# Tuning a nanobody against a DUF3805 protein

The target, a DUF3805 domain-containing protein from an Acidobacteriota bacterium: MPVLTDPMGWFTVEVPDGWNRHTEDCVTTLRSPRGIGLLYLSAARHSRGRQDSFGGADFLSRFLRSLGLEVEESEIALTPGLGCRIYTYARRTESAHWTFWSVTDDETALLMSYACSLAELGRESEEVEGIVRSARLYHSAPLH

The starting nanobody: EVQLVESGGGLVQAGGSLRLSCVASGIKISSHPNAWYRQPPGNERDWVATIWAGLIVEADSVKGRFTVSRDNAKNTLYLQMNSLEPEDTATYYCWDFYYDIWGQGTLVTVSS

Predicted complex (target, then binder):
């Protein structure tokens, strides 16, 4: 099982064999060889001042509102990860299905989004959810 | 120290164009959700546009007229404003979502 390591060393995820992966400017994109949808990943870490802004469903809902979406915190699901918390929000538009995640341990936040066409919905959801559940967050690496 | 610094504001005639810049220091913004907001005189701060990775979302009031972009090598966020109208008069702020930090703002005045 190939492991993808963030260039800053802040997270790892397990990526299925054959998936294309590209990292540029600390943003990672993942896409299956079938070309169904696209998974974006990026992370940030508090150095010392705003640790509470990564916690809870509030963090993901603030991000979604910054995209112009009306989101109630009750629409955000919480599941446990590997020493972290995984918050999930999914939204269907006229043309696409979007899923957003934040994965956090209160110091590091990993934001992810996945989108596919409505016709393709569900075709690779198990693999995408597997990538998300495999996420591990690491501490103490400096941002700079 | 972490800073965002906006520039490029000024006085412009209706129908004109301006490009705003937001230079980040002390953080690398290439992977961050970043946004432009504006505060018209005497009013609340309003969302304008957000960029994150390849995702760009713009408020309906500016679609087709404003374009957000980012130059990662310069650690700089841009707002290209075209077809300006008097109601676009505001102080424009850039914002980093992860760190919840704002720049000091740059004033744009659109005269009729």
């Amino acid at each position: 099982m190939p492991v993808l390591t963030d260039p800053m060393g802040w997270f790892t995820v397990e990526v299925p064999d054959g998936w294309n992966r590209h990292t540029e400017d600390c943003v990672t994109t993942l896409r299956s060889p079938r070309g169904i949808g696209l998974l974006y990943l990026s992370a940030a870490r508090h150095s010392r001042g705003r640790q509470d802004s990564f916690g809870g469903a509030d963090f993901l809902s603030r991000f979604l509102r910054s995209l112009g979406l009306e989101v109630e915190e009750s629409e955000i699901a919480l599941t446990p990860g590997l020493g972290c918390r995984i918050y999930t929000y999914a939204r269907r538009t006229e043309s696409a299905h979007w899923t957003f995640w934040s994965v956090t341990d209160d110091e590091t936040a990993l934001l992810m989004s996945y989108a596919c066409s409505l016709a393709e919905l569900g075709r690779e959801s198990e693999e995408v959810e597997g990538i998300v559940r495999s996420a591990r967050l690491y501490h103490s690496a400096p941002l700079h | 120290e972490v800073q965002l610094v906006e520039s490029g504001g000024g006085l412009v005639q209706a129908g004109g164009s301006l490009r705003l810049s937001c230079v980040a220091s002390g953080i690398k913004i290439s992977s961050h959700p970043n946004a432009w907001y504006r505060q018209p005189p005497g009013n609340e701060r309003d969302w304008v546009a957000t960029i994150w990775a390849g995702l760009i979302v713009e408020a309906d009031s500016v679609k087709g007229r404003f374009t957000v972009s980012r130059d990662n090598a310069k650690n700089t966020l841009y707002l290209q404003m075209n077809s300006l109208e008097p109601e676009d008069t505001a102080t424009y702020y850039c914002w980093d979502f992860y760190y919840d930090i704002w720049g000091q703002g740059t004033l744009v005045t659109v005269s009729s």

The site spans a target helix bearing Phe59, Arg62, Phe63, Ser66 and Leu67, strands bearing Tyr40, Ser42, Ala43, Ala44, Trp98 and Leu111, and loop residues such as Asp25.

Nothing here is measured: every structure and every effect on binding is a computed prediction. Each round swaps binder residues in the baseline, the best design so far, and compares the variant with it. Both chains are numbered sequentially, without an antibody numbering scheme.

## Round 1

In the binder's CDR1, Ile27 has no steady target contact and Pro33 rests on target Phe63. Do Ile27→Val and Pro33→Trp together make binding tighter, looser or the same?

Prediction: Much looser, with no reliable bound structure. Tryptophan may be too bulky for proline's place, but either swap could be responsible. The starting design remains the baseline.

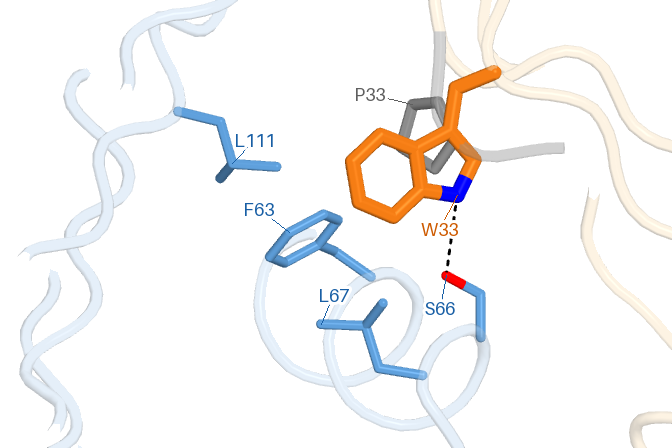
Pro33→Trp near target Phe63, Ser66, Leu67 and Leu111, with the old side chain gray, the new one orange and target residues blue. Here and below, any dashes link polar atoms that lie close in one sampled model; a bond that most other predictions lack is treated as absent in the text.

## Round 2

Gly26, also in CDR1, makes no lasting target contact, while Pro33 meets target Phe63. What do Gly26→Pro and Pro33→His together do to binding?

Prediction: They impair it severely, leaving the placement uncertain, and are dropped. Losing Pro33 is common to both rounds, which suggests it matters, though a rigid proline at 26 could also distort the loop.

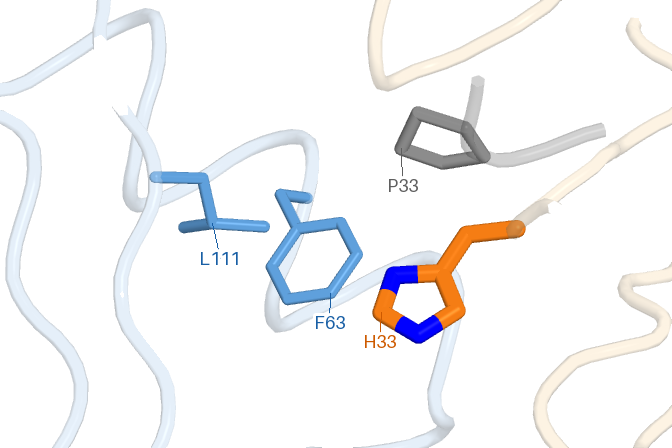
Pro33→His beside target Phe63 and Leu111.

## Round 3

Tyr98 in CDR3 hydrogen-bonds to the backbone and side chain of target Ser42 and lies against target Ala43, Ala44, Phe59 and Leu111. Is Tyr98→Ala a gain-of-binding variant?

Prediction: No, it loses heavily and is discarded. No dependable complex emerges, probably because a methyl group leaves the ring's hydrophobic pocket empty.

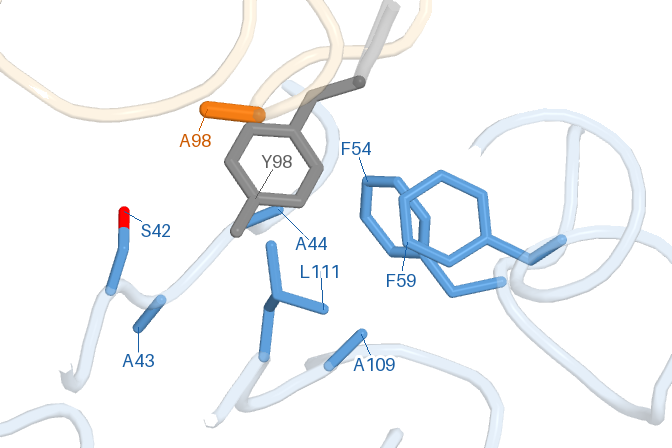
Tyr98→Ala among target Ser42, Ala44, Phe59 and Leu111.

## Round 4

Tyr98 still occupies that pocket and bonds to target Ser42. What would you expect from Tyr98→Leu?

Prediction: Expect weaker binding, with no well-defined pose. Leucine is hydrophobic, but its branched shape may be a poor substitute for a flat ring. Tyrosine stays.

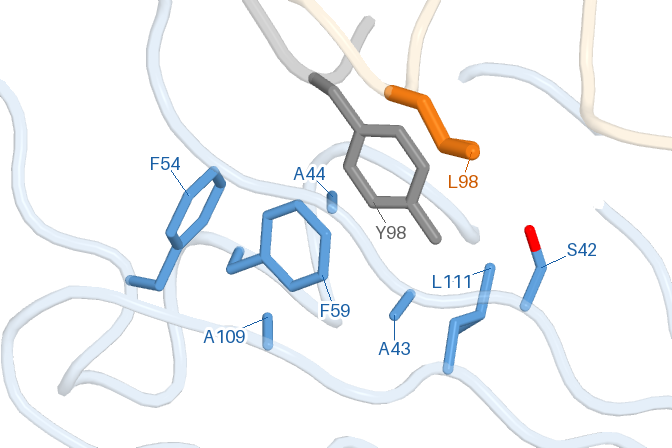
Tyr98→Leu among target Ser42, Ala44, Phe59 and Leu111.

## Round 5

Thr50 in CDR2 hydrogen-bonds to the backbone of target Ser66 and touches target Leu67. Is Thr50→Lys the better binder?

Prediction: No, far worse, and the binder cannot be placed reliably. A long, charged chain probably fits badly where a compact one meets the helix. The baseline stands.

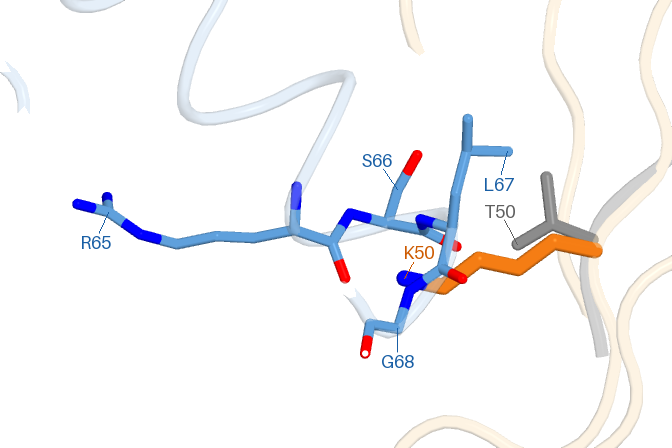
Thr50→Lys laid onto the earlier design's pose, near target Ser66 and Leu67.

## Round 6

Phe97 in CDR3 leans on target Phe59, Arg62 and Phe63. Suppose Phe97→Trp is introduced: what happens to binding?

Prediction: It probably weakens sharply, and no convincing pose remains. The double ring may need more room than this face of the helix offers. The swap is dropped.

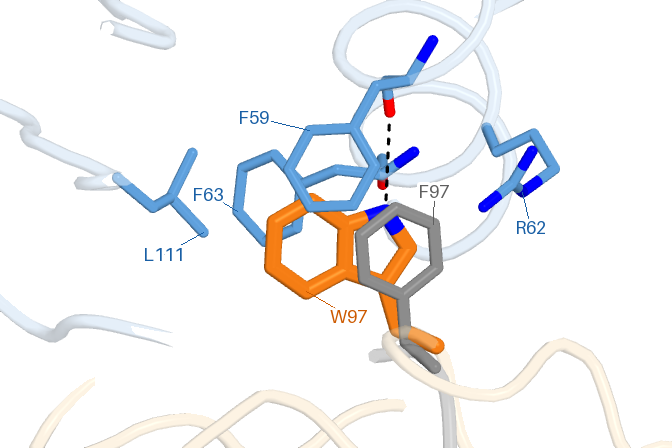
Phe97→Trp against target Phe59, Arg62, Phe63 and Leu111.

## Round 7

Tyr99 in CDR3 hydrogen-bonds to the backbone of target Arg45. What is your verdict on Tyr99→Lys: tighter, looser or the same?

Prediction: Much tighter, and this variant becomes the baseline. Lys99 only grazes target Arg45, and both are positively charged, so the contacts do not explain the gain.

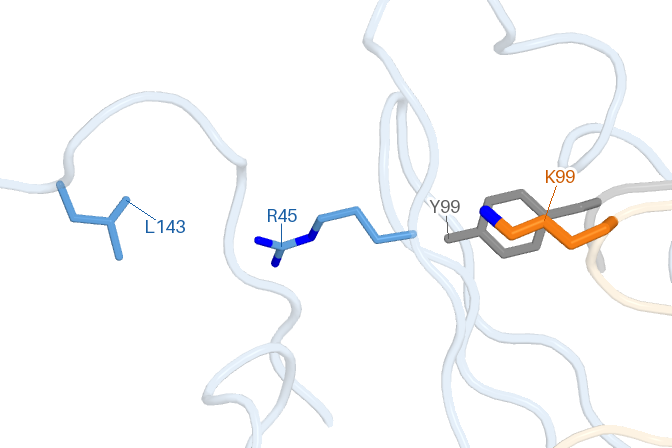
Tyr99→Lys near target Arg45 and Leu143.

## Round 8

Leu55 in CDR2 sits against target Leu67 and Trp98. What does Leu55→Thr do to binding?

Prediction: It impairs binding greatly, with no trustworthy pose. Shorter and more polar, threonine probably covers this oily patch poorly. Leucine is kept.

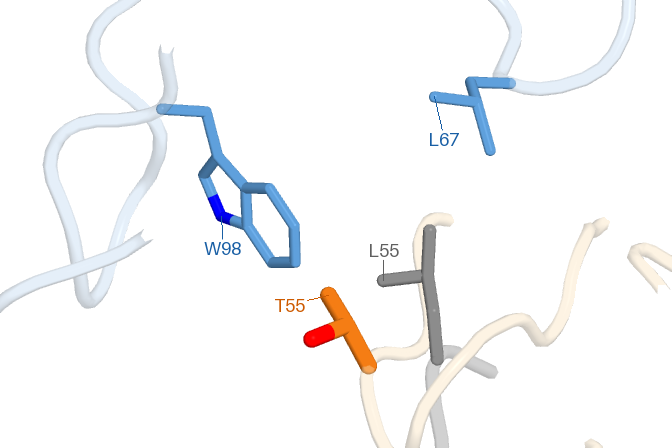
Leu55→Thr beside target Leu67 and Trp98.

## Round 9

Ser31 in CDR1 touches target Cys26, and its backbone hydrogen-bonds to target Ser42. Should Ser31→Gly count as a gain of binding?

Prediction: Yes, it gains, and joins Lys99 in the baseline. Gly31 gives up the Cys26 contact, keeps the Ser42 bond and adds a backbone-to-backbone hydrogen bond with target Asp25. Having no side chain probably lets the loop settle closer.

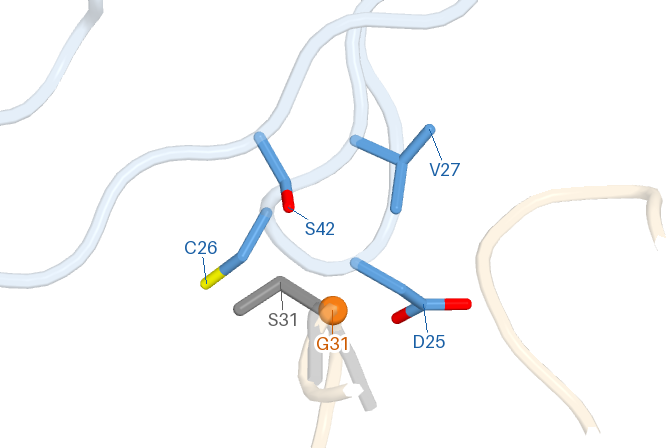
Ser31→Gly near target Asp25, Cys26, Val27 and Ser42.

## Round 10

Thr50 now contacts target Ser66 and Leu67, still bonding to the Ser66 backbone. What should we expect from Thr50→His?

Prediction: Expect much weaker binding. His50 keeps those contacts, reaches target Phe63 and adds a hydrogen bond to the Ser66 side chain, but the binder shifts. Like lysine, it may be too large here, so extra contacts need not mean a better fit. Threonine stays.

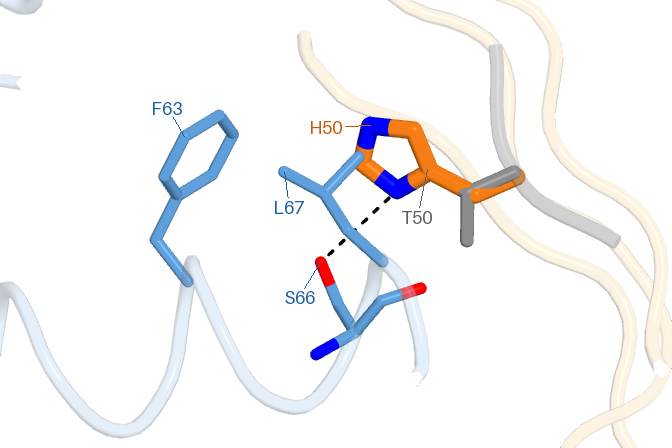
Thr50→His beside target Phe63, Ser66 and Leu67.

## Round 11

In this baseline, Tyr98 bonds to the side chain of target Ser42 and nestles among target Ala43, Ala44, Phe59 and Leu111. Does Tyr98→His make a better binder?

Prediction: No, a far worse one, with no settled pose. Histidine's ring is smaller and more polar, which probably suits these nonpolar walls poorly. The baseline is unchanged.

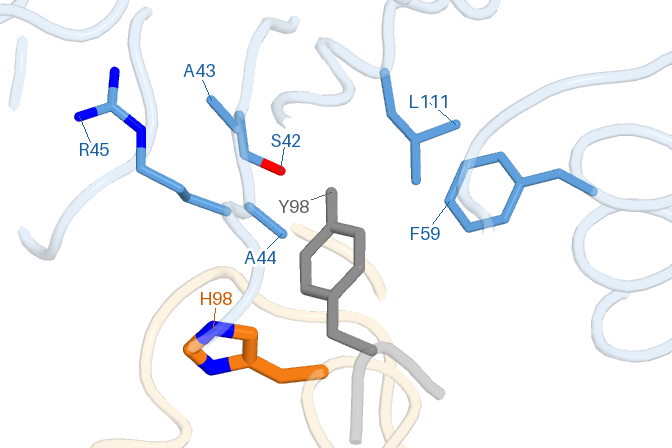
Tyr98→His laid onto the earlier design's pose, among target Ser42, Ala44, Phe59 and Leu111.

## Round 12

Leu55 now rests on target Trp98, and Lys99 hydrogen-bonds to target Ser47. What happens if Leu55→Met and Lys99→Leu are introduced together?

Prediction: Binding probably weakens, and neither is kept. Met55 spreads over target Leu67, Trp98 and Phe100, while Leu99 loses the Ser47 bond and uses its backbone to bond with target Arg50. Losing lysine may outweigh the broader packing, but the two effects cannot be separated.

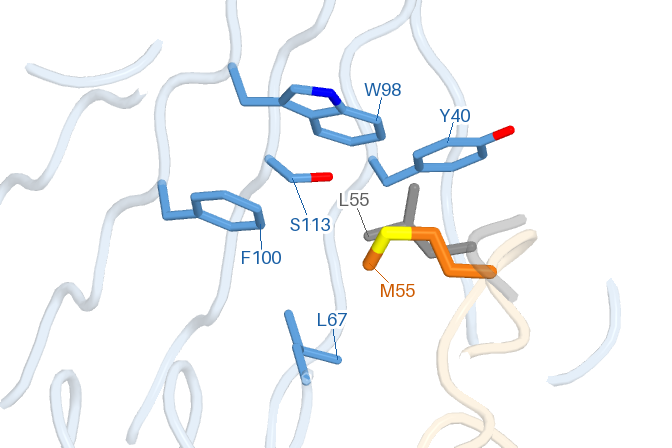
Leu55→Met near target Tyr40, Leu67, Trp98 and Phe100.

## Round 13

Gly31 uses its backbone to hydrogen-bond with target Asp25 and Ser42. With Gly31→Tyr, is binding tighter, looser or the same?

Prediction: Much looser, with no credible bound arrangement. A large ring probably obstructs the close approach those bonds require. Glycine remains.

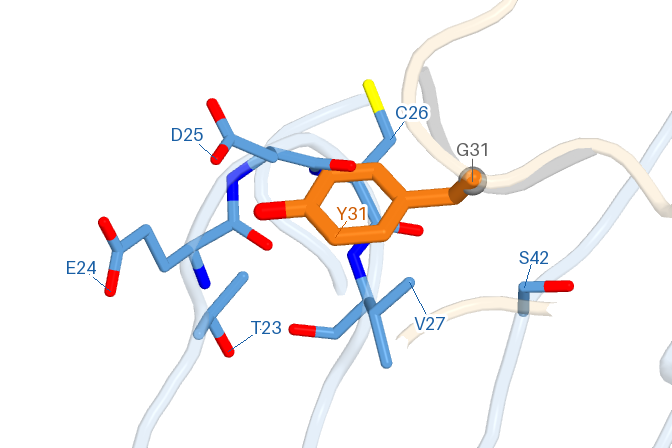
Gly31→Tyr laid onto the earlier design's pose, near target Asp25, Cys26 and Ser42.

## Round 14

Phe97 contacts target Phe59, Arg62, Phe63 and Leu111. Tyr98 bonds to target Ser42 and meets target Ala43, Ala44, Phe59 and Leu111. What do Phe97→Leu and Tyr98→Phe together do to binding?

Prediction: They enhance it, and both enter the baseline. Leu97 keeps the helix contacts but releases Leu111, which binder Pro33 now touches. Phe98 loses the Ser42 bond, retains the packing and adds target Phe54. Binder Asp100 also gains a salt bridge with target Arg62. Trimming both side chains may let CDR3 seat better, though neither swap can be credited alone.

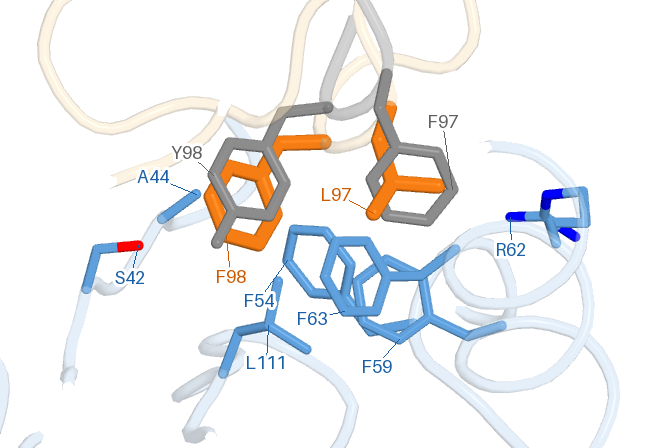
Tyr98→Phe and Phe97→Leu among target Ser42, Phe54, Phe59, Arg62, Phe63 and Leu111.

## Round 15

With CDR3 altered, Gly31 still makes its backbone bonds to target Asp25 and Ser42. Is Gly31→Tyr a gain-of-binding variant in this setting?

Prediction: No, it again loses heavily, lacks a reliable pose and is discarded. The same result in both backgrounds suggests a local shortage of space.

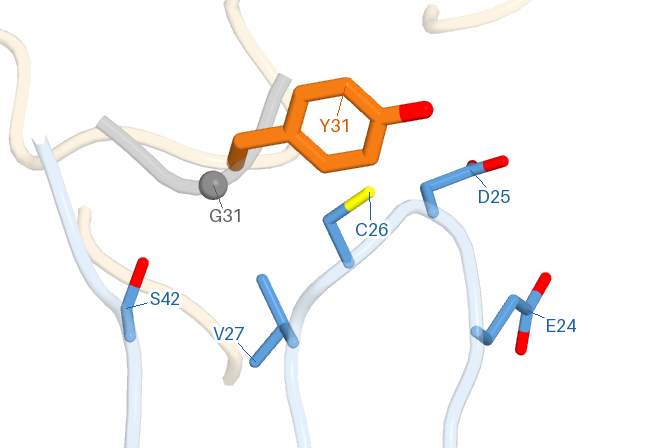
Gly31→Tyr near target Asp25, Cys26, Val27 and Ser42.

## Round 16

Phe98 lies among target Ala43, Ala44, Phe54, Phe59 and Leu111. What would you expect from Phe98→Leu?

Prediction: Expect far weaker binding and an uncertain placement. With no hydroxyl to lose this time, the result points to the ring's size and flatness as what leucine lacks. Phenylalanine stays.

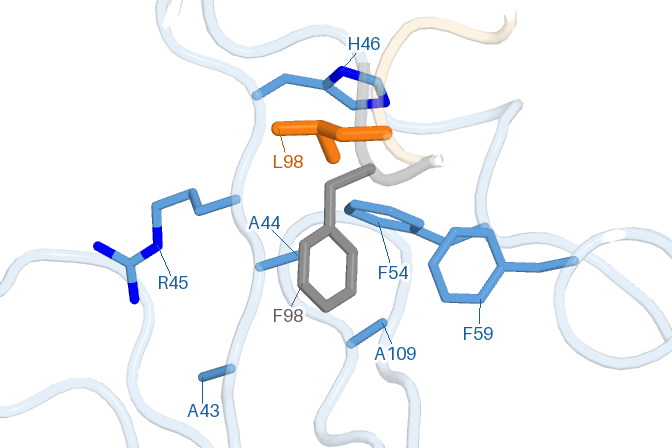
Phe98→Leu near target Ala43, Ala44, Phe54 and Phe59.

## Round 17

Trp52 in CDR2 spans target Tyr40, Phe63, Leu111, Met112 and Ser113 and hydrogen-bonds to target Ser42. Is Trp52→Leu the better binder?

Prediction: No, it is much worse and is dropped. Leu52 reaches only Phe63. Tryptophan's broad surface and hydrogen-bonding nitrogen probably anchor the loop to the strands in a way leucine cannot.

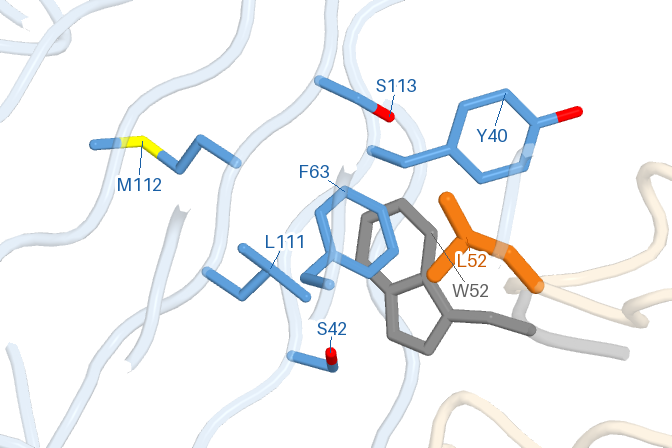
Trp52→Leu among target Tyr40, Ser42, Phe63, Leu111, Met112 and Ser113.

## Round 18

Phe98 retains its contacts with target Ala43, Ala44, Phe54, Phe59 and Leu111. Suppose Phe98→Trp is introduced: what happens to binding?

Prediction: It probably weakens. The new tryptophan keeps those contacts and adds target Ala109, but binder Leu55 loses touch with target Tyr40. The larger ring may overfill the pocket and nudge CDR2 away. The baseline holds.

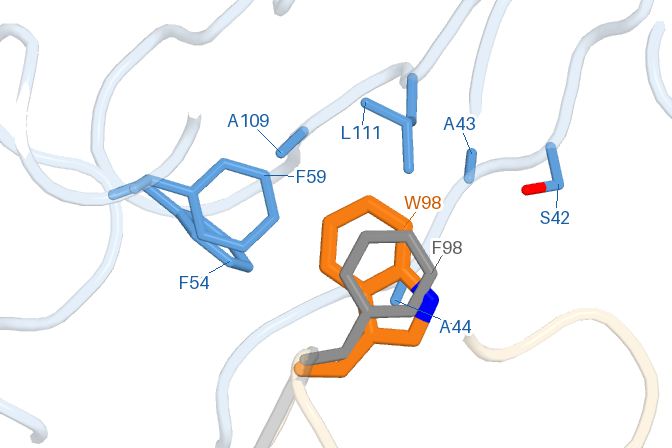
Phe98→Trp among target Ala44, Phe54, Phe59, Ala109 and Leu111.

## What this target wants

The best design comes from round 14 and carries Ser31→Gly, Phe97→Leu, Tyr98→Phe and Tyr99→Lys. It is predicted to bind far better than the starting nanobody, with a confidently modelled interface.

Its sequence: EVQLVESGGGLVQAGGSLRLSCVASGIKISGHPNAWYRQPPGNERDWVATIWAGLIVEADSVKGRFTVSRDNAKNTLYLQMNSLEPEDTATYYCWDLFKDIWGQGTLVTVSS

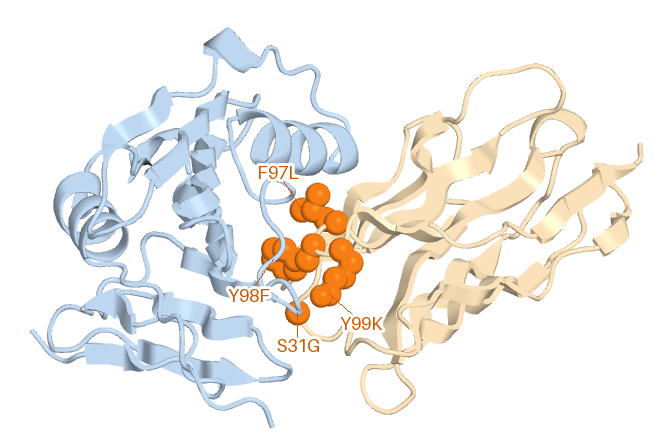
The final complex, with the target pale blue, the binder pale orange and side chains that differ from the start as orange spheres.

The predictions favor two aromatic anchors on the binder. Trp52 covers the target strands and bonds to target Ser42. Position 98 suits a six-membered ring, with phenylalanine in the best design, in the pocket by target Phe54, Phe59 and Leu111. Alanine, leucine, histidine and tryptophan all fare worse there.

Around these anchors, they favor modest binder side chains: glycine at 31 for backbone bonds to target Asp25 and Ser42, threonine at 50 against the helix, and leucines at 55 and 97 for hydrophobic packing. Pro33 seems worth keeping, though it is never changed alone. At the polar edge, binder Asp100 pairs with target Arg62, and lysine is favored at 99 for reasons the contacts leave unclear.

They argue against added bulk at binder positions 31, 50 and 97, a short polar residue at 55, and a much smaller side chain at either anchor.